A nanobody against bacterial thioredoxin 1

Target, thioredoxin 1: MAFEPDQTPPTRDELDKTTGTVVVQFGTGWCGYCNRFAPIFERLVKQYPDVQPIWVEDGPGRVLGRTFKVKLWPTLVFLKDGKVVTQLVRPTEAEAAAAFAEITS

Starting nanobody (VHH): QVQLQESGGGLVQAGGSLRLSCAASGRTDSIVAMGWFRQAPGKEREFVAAIPLSGGITYDADSVKGRFAISRDNAKNTVYLQMNSLKPEDTAVYYCAAYEEGVSLDDPDDILYWGQGTQVTVSS

Folding the sequences together gives this model.
């Protein structure tokens, strides 16, 4: 439930082959925007148990974010059956909630 | 406005060491991380290392991992790059960089503040 610098993230190919609904959050524990967003994301994850959350530490040498062109933290990528449905950069609670609702409808 | 001043470059034999310094001045209260890029002749500017000013983990490019270490001085707005086990392919101009927000850190197009660069030449 947090960014873990030592955790190996999935590859882009692995994400493209997933089934079901997934949300990937890119960021890092020292990012102020990420820290302010964390309680919002935790509430939404609990509210939508069918969406699999993945926290991915981003930064130099970390390639997954490049494949989604991540530049700002936090960035959320919503996938359904391996296809990107929406990508949100520094979303508000309302924007994030709408995306969780959309991908589960 | 932020100014970055590098120092510590020079000529060194392969296997040797150098320590680069970068001092930040001006309106530094908005800076959240500092780092180093390098550019060899005819090549693109590439990421070397970065450190968040809040502390915590550091970031290294794979090409320098285990050989270079970035650090900072809490009492000064200064970061250091300790370069050990230098190789001829480390020859480049090294640029200090400063970051204002949580960005991915390794895209030179996202950098707002650059130093003027310091030459590092590693002879075989």
């Amino acid at each position: 439930m947090a960014f873990e610098p030592d955790q190996t993230p999935p590859t882009r190919d692995e994400l493209d082959k997933t089934t079901g609904t997934v949300v990937v959050q890119f960021g890092t524990g020292w990012c102020g925007y990420c820290n302010r967003f964390a309680p919002i994301f935790e509430r939404l994850v609990k509210q939508y148990p069918d969406v699999q959350p993945i926290w991915v530490e981003d930064g130099p040498g970390r390639v997954l974010g490049r494949t989604f062109k991540v530049k700002l933290w936090p960035t959320l990528v919503f996938l359904k059956d391996g296809k990107v449905v929406t990508q949100l950069v520094r979303p508000t609670e309302a924007e994030a909630a709408a995306a969780f609702a959309e991908i589960t409808s | 406005q932020v100014q970055l001043q590098e120092s510590g470059g020079g000529l060194v034999q392969a296997g040797g060491s150098l320590r680069l310094s970068c001092a930040a001045s001006g309106r530094t209260d908005s800076i959240v991380a500092m780092g180093w890029f390098r550019q060899a002749p005819g090549k693109e500017r590439e990421f070397v290392a970065a450190i968040p000013l809040s502390g915590g983990i550091t970031y290294d490019a794979d090409s320098v991992k285990g050989r270079f270490a970035i650090s900072r001085d809490n009492a000064k707005n200064t970061v250091y790059l300790q370069m050990n086990s230098l190789k001829p392919e480390d020859t480049a101009v090294y640029y200090c960089a400063a970051y204002e927000e949580g960005v991915s850190l390794d895209d030179p197009d996202d950098i707002l503040y650059w130093g003027q660069g310091t030459q590092v030449t590693v002879s075989s």

The site on the target includes Trp30, Cys31, the helical residues Gly32 and Tyr33, a loop around Pro60, Arg66 on a helix, the loop from Val70 to Trp73, and Arg90. Numbering runs sequentially along each chain and follows no antibody scheme. Every complex here is a computed model, and every binding outcome is a prediction rather than a measurement. Each variant is compared with the baseline, the best design up to that point. The first baseline is the starting nanobody, which cannot be placed reliably on the target.

1. With Tyr59→Asp in CDR2, the modelled complex seems more loosely bound. The swap replaces an aromatic ring with a short, charged side chain. Neither version settles into a dependable pose, so contacts cannot explain the loss, and Tyr59 stays.

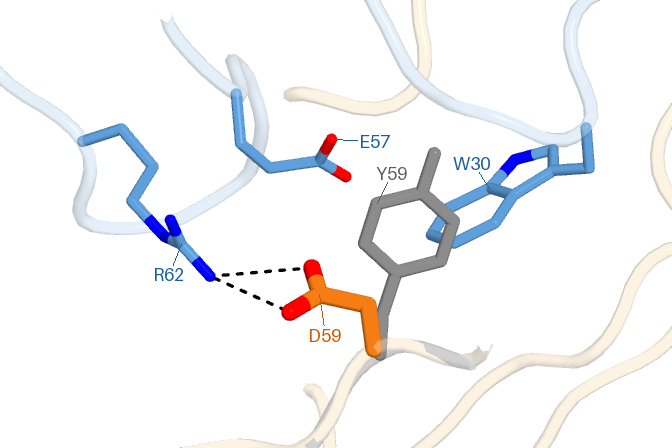
Tyr59→Asp, with the old binder laid onto the new pose, showing the old side chain in gray, the new one in orange and target Trp30, Glu57 and Arg62 in blue. Throughout, dashed lines are the polar contacts of just the one model drawn; the text counts only contacts that most of the models share.

2. Should the binder carry Tyr59→Trp/Asp110→Glu, its predicted affinity holds about steady. Both swaps add size while keeping their chemistry, aromatic in CDR2 and acidic in CDR3. The binder's placement remains uncertain, and neither swap is kept.

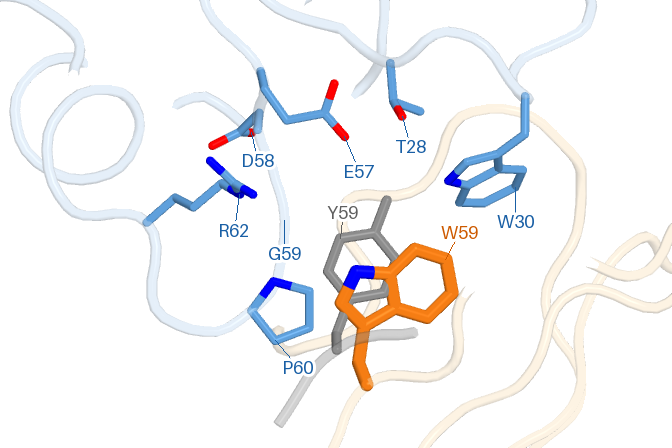
Tyr59→Trp with target Trp30, Glu57, Pro60 and Arg62.

3. The model estimates that Pro52→Leu/Gly102→Asp/Asp106→Tyr diminishes binding. CDR2 gives up a rigid proline, while CDR3 loses a flexible glycine and has a negative charge relocated. With no trustworthy pose, the loss cannot be traced to any one swap, and the set is dropped.

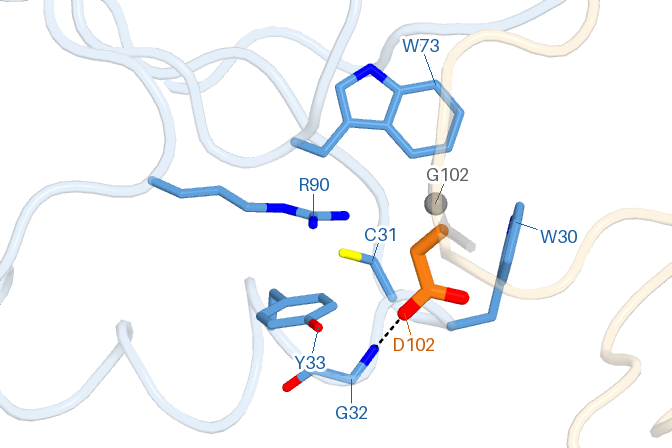
Gly102→Asp with target Trp30, Tyr33, Trp73 and Arg90.

4. With Val32→Tyr in CDR1, the modelled complex seems far more tightly bound. The binder now has a defined pose, yet the new tyrosine only grazes target Trp30, too little to explain so large a gain. The ring may instead help shape the binder's own loops. Tyr32 joins the baseline.

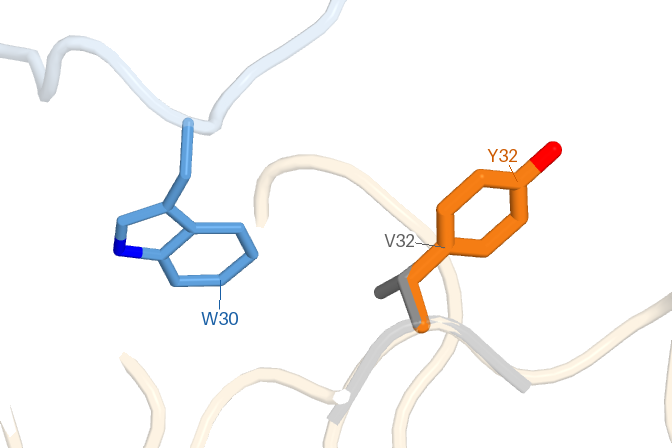
Val32→Tyr with target Trp30.

5. Should the binder carry Ser104→Thr in CDR3, its affinity is expected to stay about level. Serine lies against target Lys71 and Trp73 and forms a backbone-to-backbone hydrogen bond with Lys71. Threonine, larger by a methyl group, keeps these contacts and also reaches target Arg66 and Val70, to no evident benefit. The baseline keeps serine.

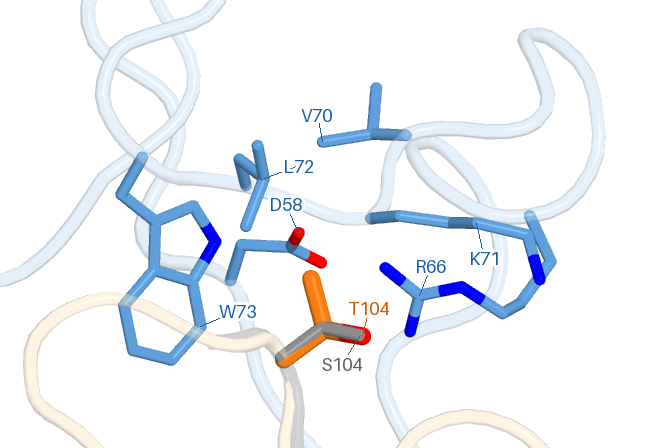
Ser104→Thr with target Arg66, Val70, Lys71 and Trp73.

6. The model estimates that Gly55→Val in CDR2 boosts binding. Glycine makes no lasting contact, whereas valine rests against target Trp30, and covering that large ring with a nonpolar group plausibly accounts for the gain. Elsewhere, binder Asp110 comes against target Lys71, and binder Ile57 leaves target Pro5. Val55 is carried forward.

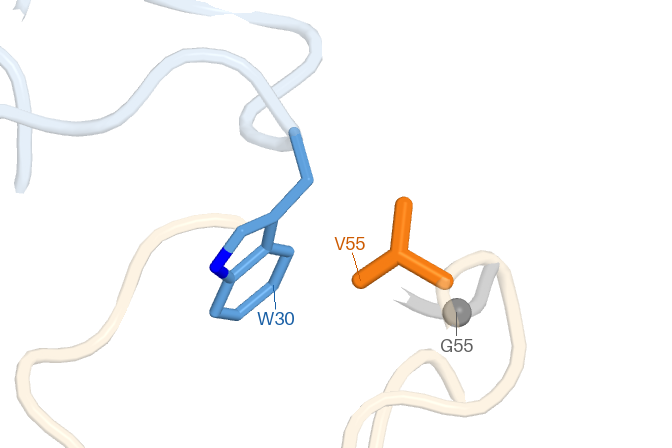
Gly55→Val with target Trp30.

7. With Pro52→Met in CDR2, the predicted complex seems far more loosely bound. Proline sits against target Trp30, and with methionine the binder can no longer be placed reliably. A long, flexible side chain probably cannot reproduce proline's compact fit or its restraint on the backbone, a reading consistent with variant 3, which includes leucine here. Pro52 stays.

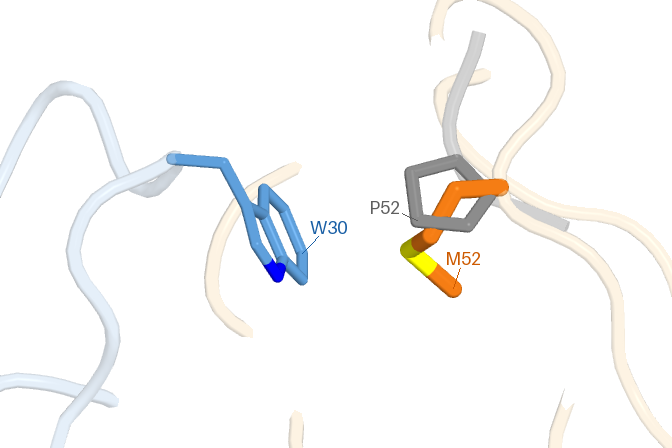
Pro52→Met with target Trp30.

8. Should the binder carry Asp29→Phe in CDR1, its predicted affinity falls sharply. Neither residue consistently touches the target, but the interface shifts. Binder Tyr59 trades its hydrogen bond to target Trp30 for packing, and binder Glu101 loses its contact with target Tyr33 and its salt bridge to Arg36. Binder Asp106 gains packing on target Arg66 and a salt bridge to Lys71, apparently without compensating. The harm seems indirect, and Asp29 stays.

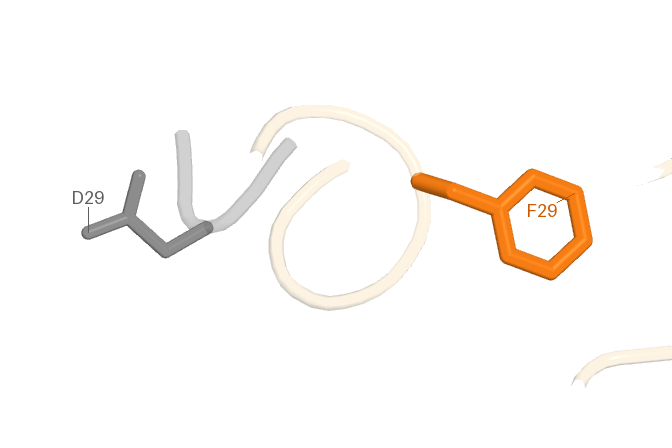
Asp29→Phe, with the old binder laid onto the new pose and no target residue near enough to draw.

9. The model estimates that Tyr59→Phe weakens binding. Tyrosine hydrogen-bonds to target Trp30 and leans on Pro60. Phenylalanine touches both but lacks the hydroxyl and loses the bond, which suggests that ring packing is no substitute for this polar contact. The baseline retains Tyr59.

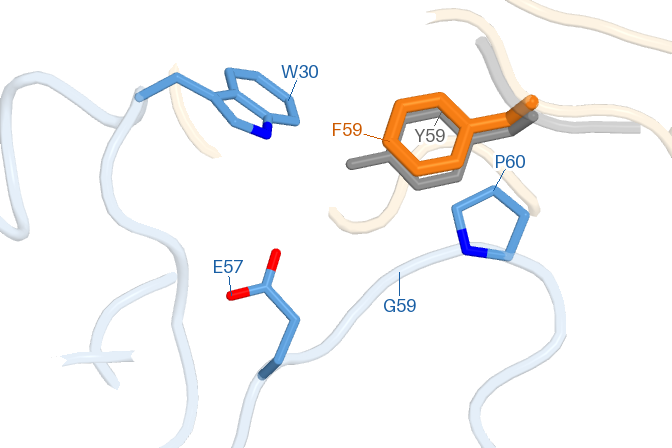
Tyr59→Phe with target Trp30, Glu57 and Pro60.

10. With Ser104→Thr, now on the baseline containing Val55, the modelled complex seems about as tightly bound. Threonine again adds contact with target Arg66 and Val70 and preserves the backbone pairing with Lys71, but it lacks the side-chain hydrogen bond that serine here makes to the Lys71 backbone. Binder Ile57 also meets target Trp30. The gains and the loss may cancel, and the swap is not kept.

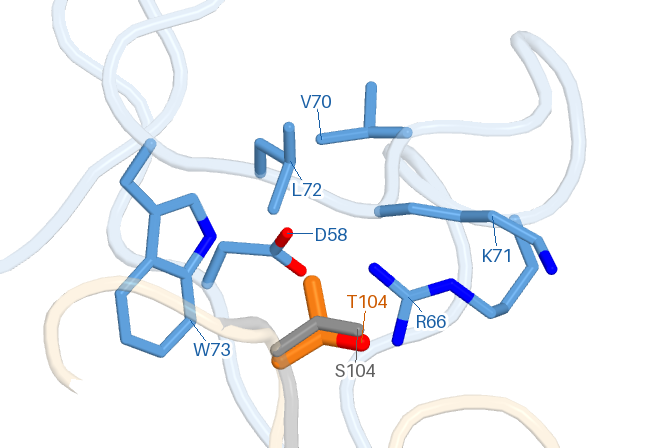
Ser104→Thr with target Arg66 and the stretch from Val70 to Trp73.

11. Should the binder carry Asp106→Lys in CDR3, its computed affinity drops steeply. Aspartate rests on target Pro60 and forms a salt bridge with Arg66. Lysine would put a positive charge beside that arginine, a likely reason why the binder loses its defined pose. Asp106 stays.

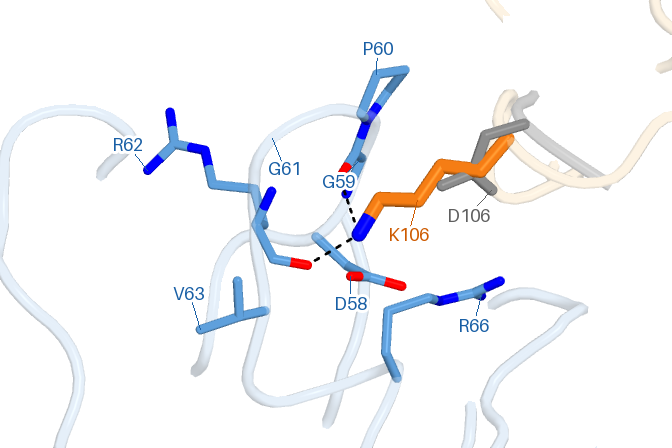
Asp106→Lys with target Asp58, Pro60, Arg62 and Arg66.

12. The model estimates that Val55→Leu greatly diminishes binding. Both side chains lie against target Trp30, so the contacts do not explain the difference. Leucine is longer and branches farther from the backbone, and it may fit the space less well. Val55 remains.

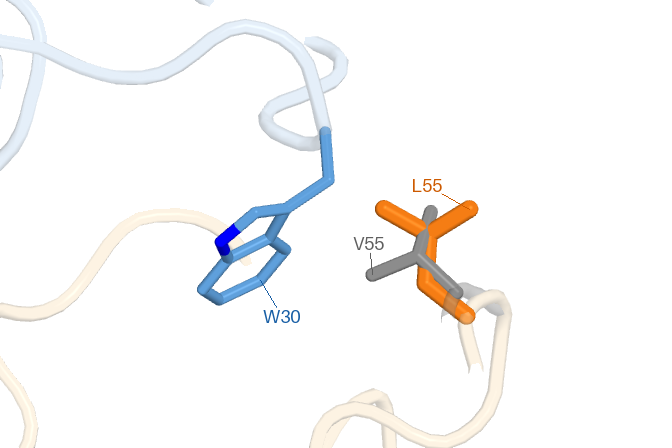
Val55→Leu with target Trp30.

13. With Val103→Trp/Ser104→Met/Asp109→Tyr in CDR3, the modelled complex seems much more loosely bound. In the baseline, Val103 meets target Leu72, Ser104 hydrogen-bonds to target Lys71, and Asp109 just brushes that lysine. The variant has no dependable pose. Added bulk may stop CDR3 from lying close to the target backbone, but this variant cannot single out a cause. None of the swaps is kept.

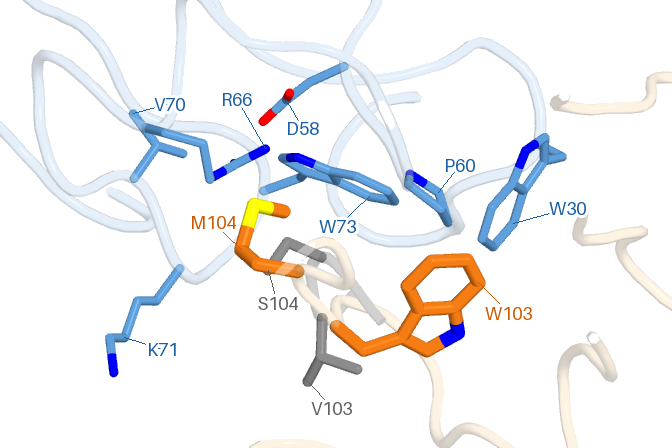
Val103→Trp/Ser104→Met with target Trp30, Arg66, Val70, Lys71 and Trp73.

14. Should the binder carry Glu101→Tyr in CDR3, its affinity is predicted to fall a long way. Glutamate fits against target Gly32 and Tyr33, hydrogen-bonds to the Gly32 backbone and forms a salt bridge with Arg36, while its own backbone bonds to target Arg90. With tyrosine the pose becomes uncertain, probably because a bulky neutral ring cannot stand in for the carboxylate. The swap is dropped.

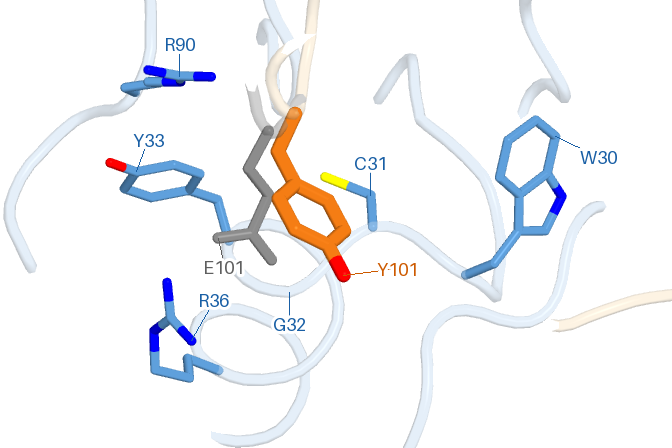
Glu101→Tyr with target Gly32, Tyr33, Arg36 and Arg90.

15. The model estimates that Ser104→Thr/Asp106→Tyr sharply reduces binding. Thr104 keeps the backbone pairing with target Lys71. Tyr106 touches target Pro60 and Arg66, but offers the arginine a hydrogen bond in place of a salt bridge, and binder Asp110 loses its contact with Lys71. Since threonine alone is neutral on this baseline, the loss probably comes from position 106, where lysine also fares badly. The baseline is unchanged.

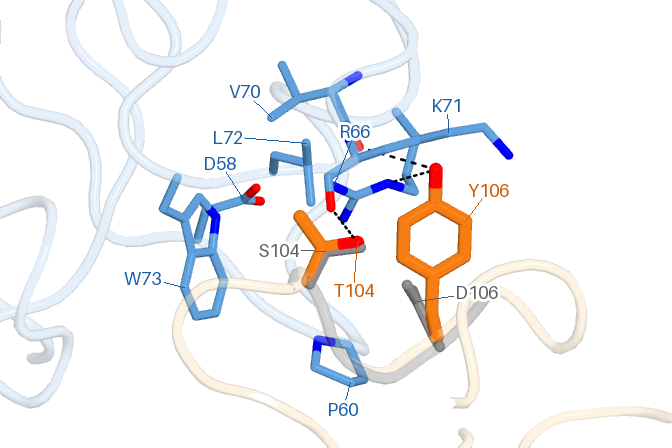
Ser104→Thr/Asp106→Tyr with target Pro60, Arg66, Lys71 and Trp73.

16. With Glu101→Asp/Ser104→Thr, the predicted complex seems more tightly bound. Aspartate keeps the contacts of glutamate, including the salt bridge to target Arg36, and adds a hydrogen bond to the backbone of target Tyr33. Thr104 makes the same contacts as in variant 10, where it brings no gain alone. The shorter acid is therefore the likelier source, perhaps because it better meets the backbone NH groups at the start of the helix, though the swaps may cooperate. Both enter the baseline.

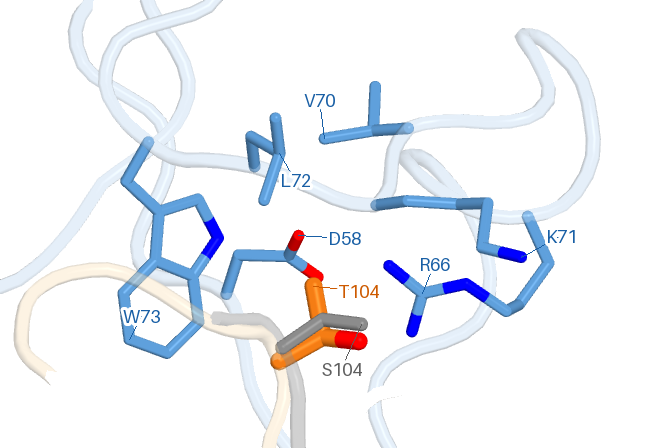
Ser104→Thr with target Asp58, Arg66, Val70, Lys71 and Trp73.

17. Should the binder carry Ala33→Val/Asp110→Asn/Ile111→Val, its predicted affinity rises. In CDR1, Val33 reaches target Trp30, where alanine has no stable contact. In CDR3, position 110 goes from resting on target Lys71 to hydrogen-bonding with its backbone, and Thr104 gains a bond to that backbone too. Position 111 stays clear of the target. Meanwhile, binder Asp101 loses its packing on target Gly32, its bond to the Tyr33 backbone and its salt bridge to Arg36. The gains at Trp30 and Lys71 seem to outweigh these losses, though no swap is isolated. All three are carried forward.

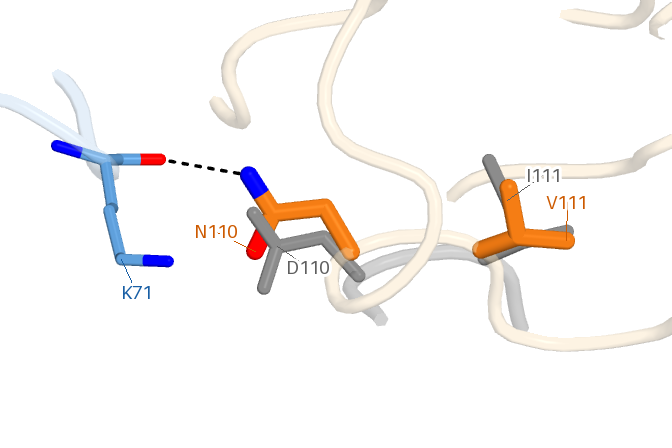
Asp110→Asn/Ile111→Val with target Lys71.

18. The model estimates that Asp109→Tyr leaves binding essentially unchanged. Aspartate only skims target Lys71, and tyrosine makes no persistent contact, as might be expected at the edge of an interface. This hints that the loss in variant 13 comes from position 103 or 104, although the baseline differs. Asp109 stays.

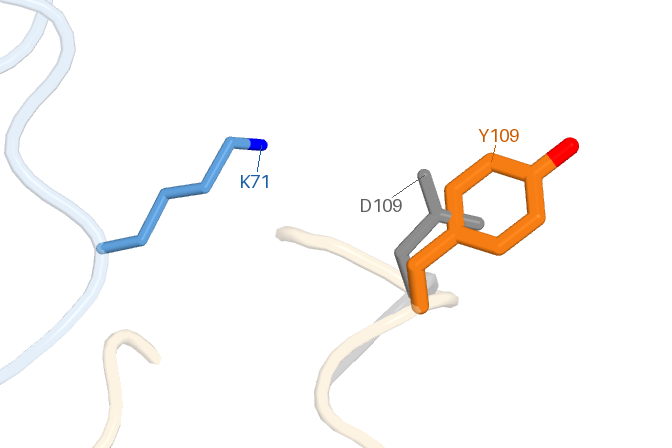
Asp109→Tyr with target Lys71.

The best design overall is variant 17, which carries Val32→Tyr/Ala33→Val/Gly55→Val/Glu101→Asp/Ser104→Thr/Asp110→Asn/Ile111→Val. It is predicted to bind far better than the starting nanobody, and its interface is modelled with confidence.

Final sequence: QVQLQESGGGLVQAGGSLRLSCAASGRTDSIYVMGWFRQAPGKEREFVAAIPLSVGITYDADSVKGRFAISRDNAKNTVYLQMNSLKPEDTAVYYCAAYEDGVTLDDPDNVLYWGQGTQVTVSS

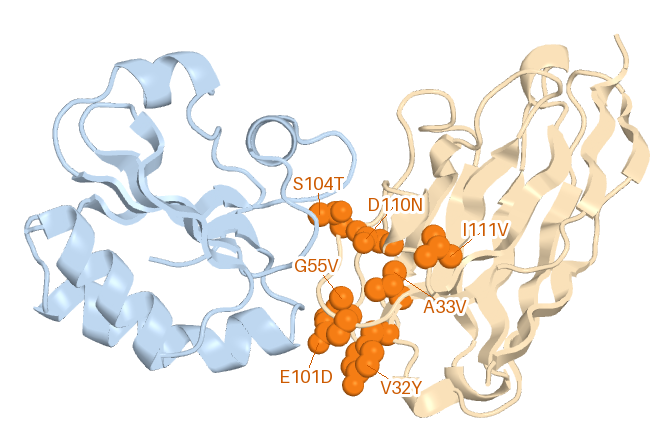
The whole final complex, with the target in pale blue, the binder in pale orange and the side chains that differ from the start as orange spheres.

The predictions favor a binder that surrounds target Trp30 with compact nonpolar side chains, here Val33, Pro52, Val55 and Ile57. Binder position 59 does best with an aromatic residue able to hydrogen-bond: tyrosine outperforms phenylalanine and aspartate, while tryptophan appears only in a neutral pair of swaps with an uncertain pose. Tyrosine is strongly favored over valine at binder position 32, despite making little contact. Target Pro60 is covered by binder Tyr59, Leu105, Asp106 and the framework residue Phe47.

They also favor a CDR3 that runs close along the target loop from Val70 to Trp73. Binder Gly102 and Thr104 pair with the backbones of target Trp73 and Lys71, respectively, and binder Val103 meets target Leu72. Binder Asn110 bonds to the Lys71 backbone, and binder Asp107 pairs with that lysine's charge. Serine and threonine both suit position 104. Acids are preferred at binder positions 101 and 106, with aspartate the apparent choice at each. Neither retains its salt bridge in the final model, so size and fit may matter alongside charge.

The swaps to avoid, on these predictions, are longer side chains at binder positions 52 and 55, tyrosine at 101 or 106, lysine at 106, and bulky residues at 103 and 104 together. A position away from the interface is not automatically free to change: an aromatic ring is tolerated at 109 but is predicted to cost a great deal at 29.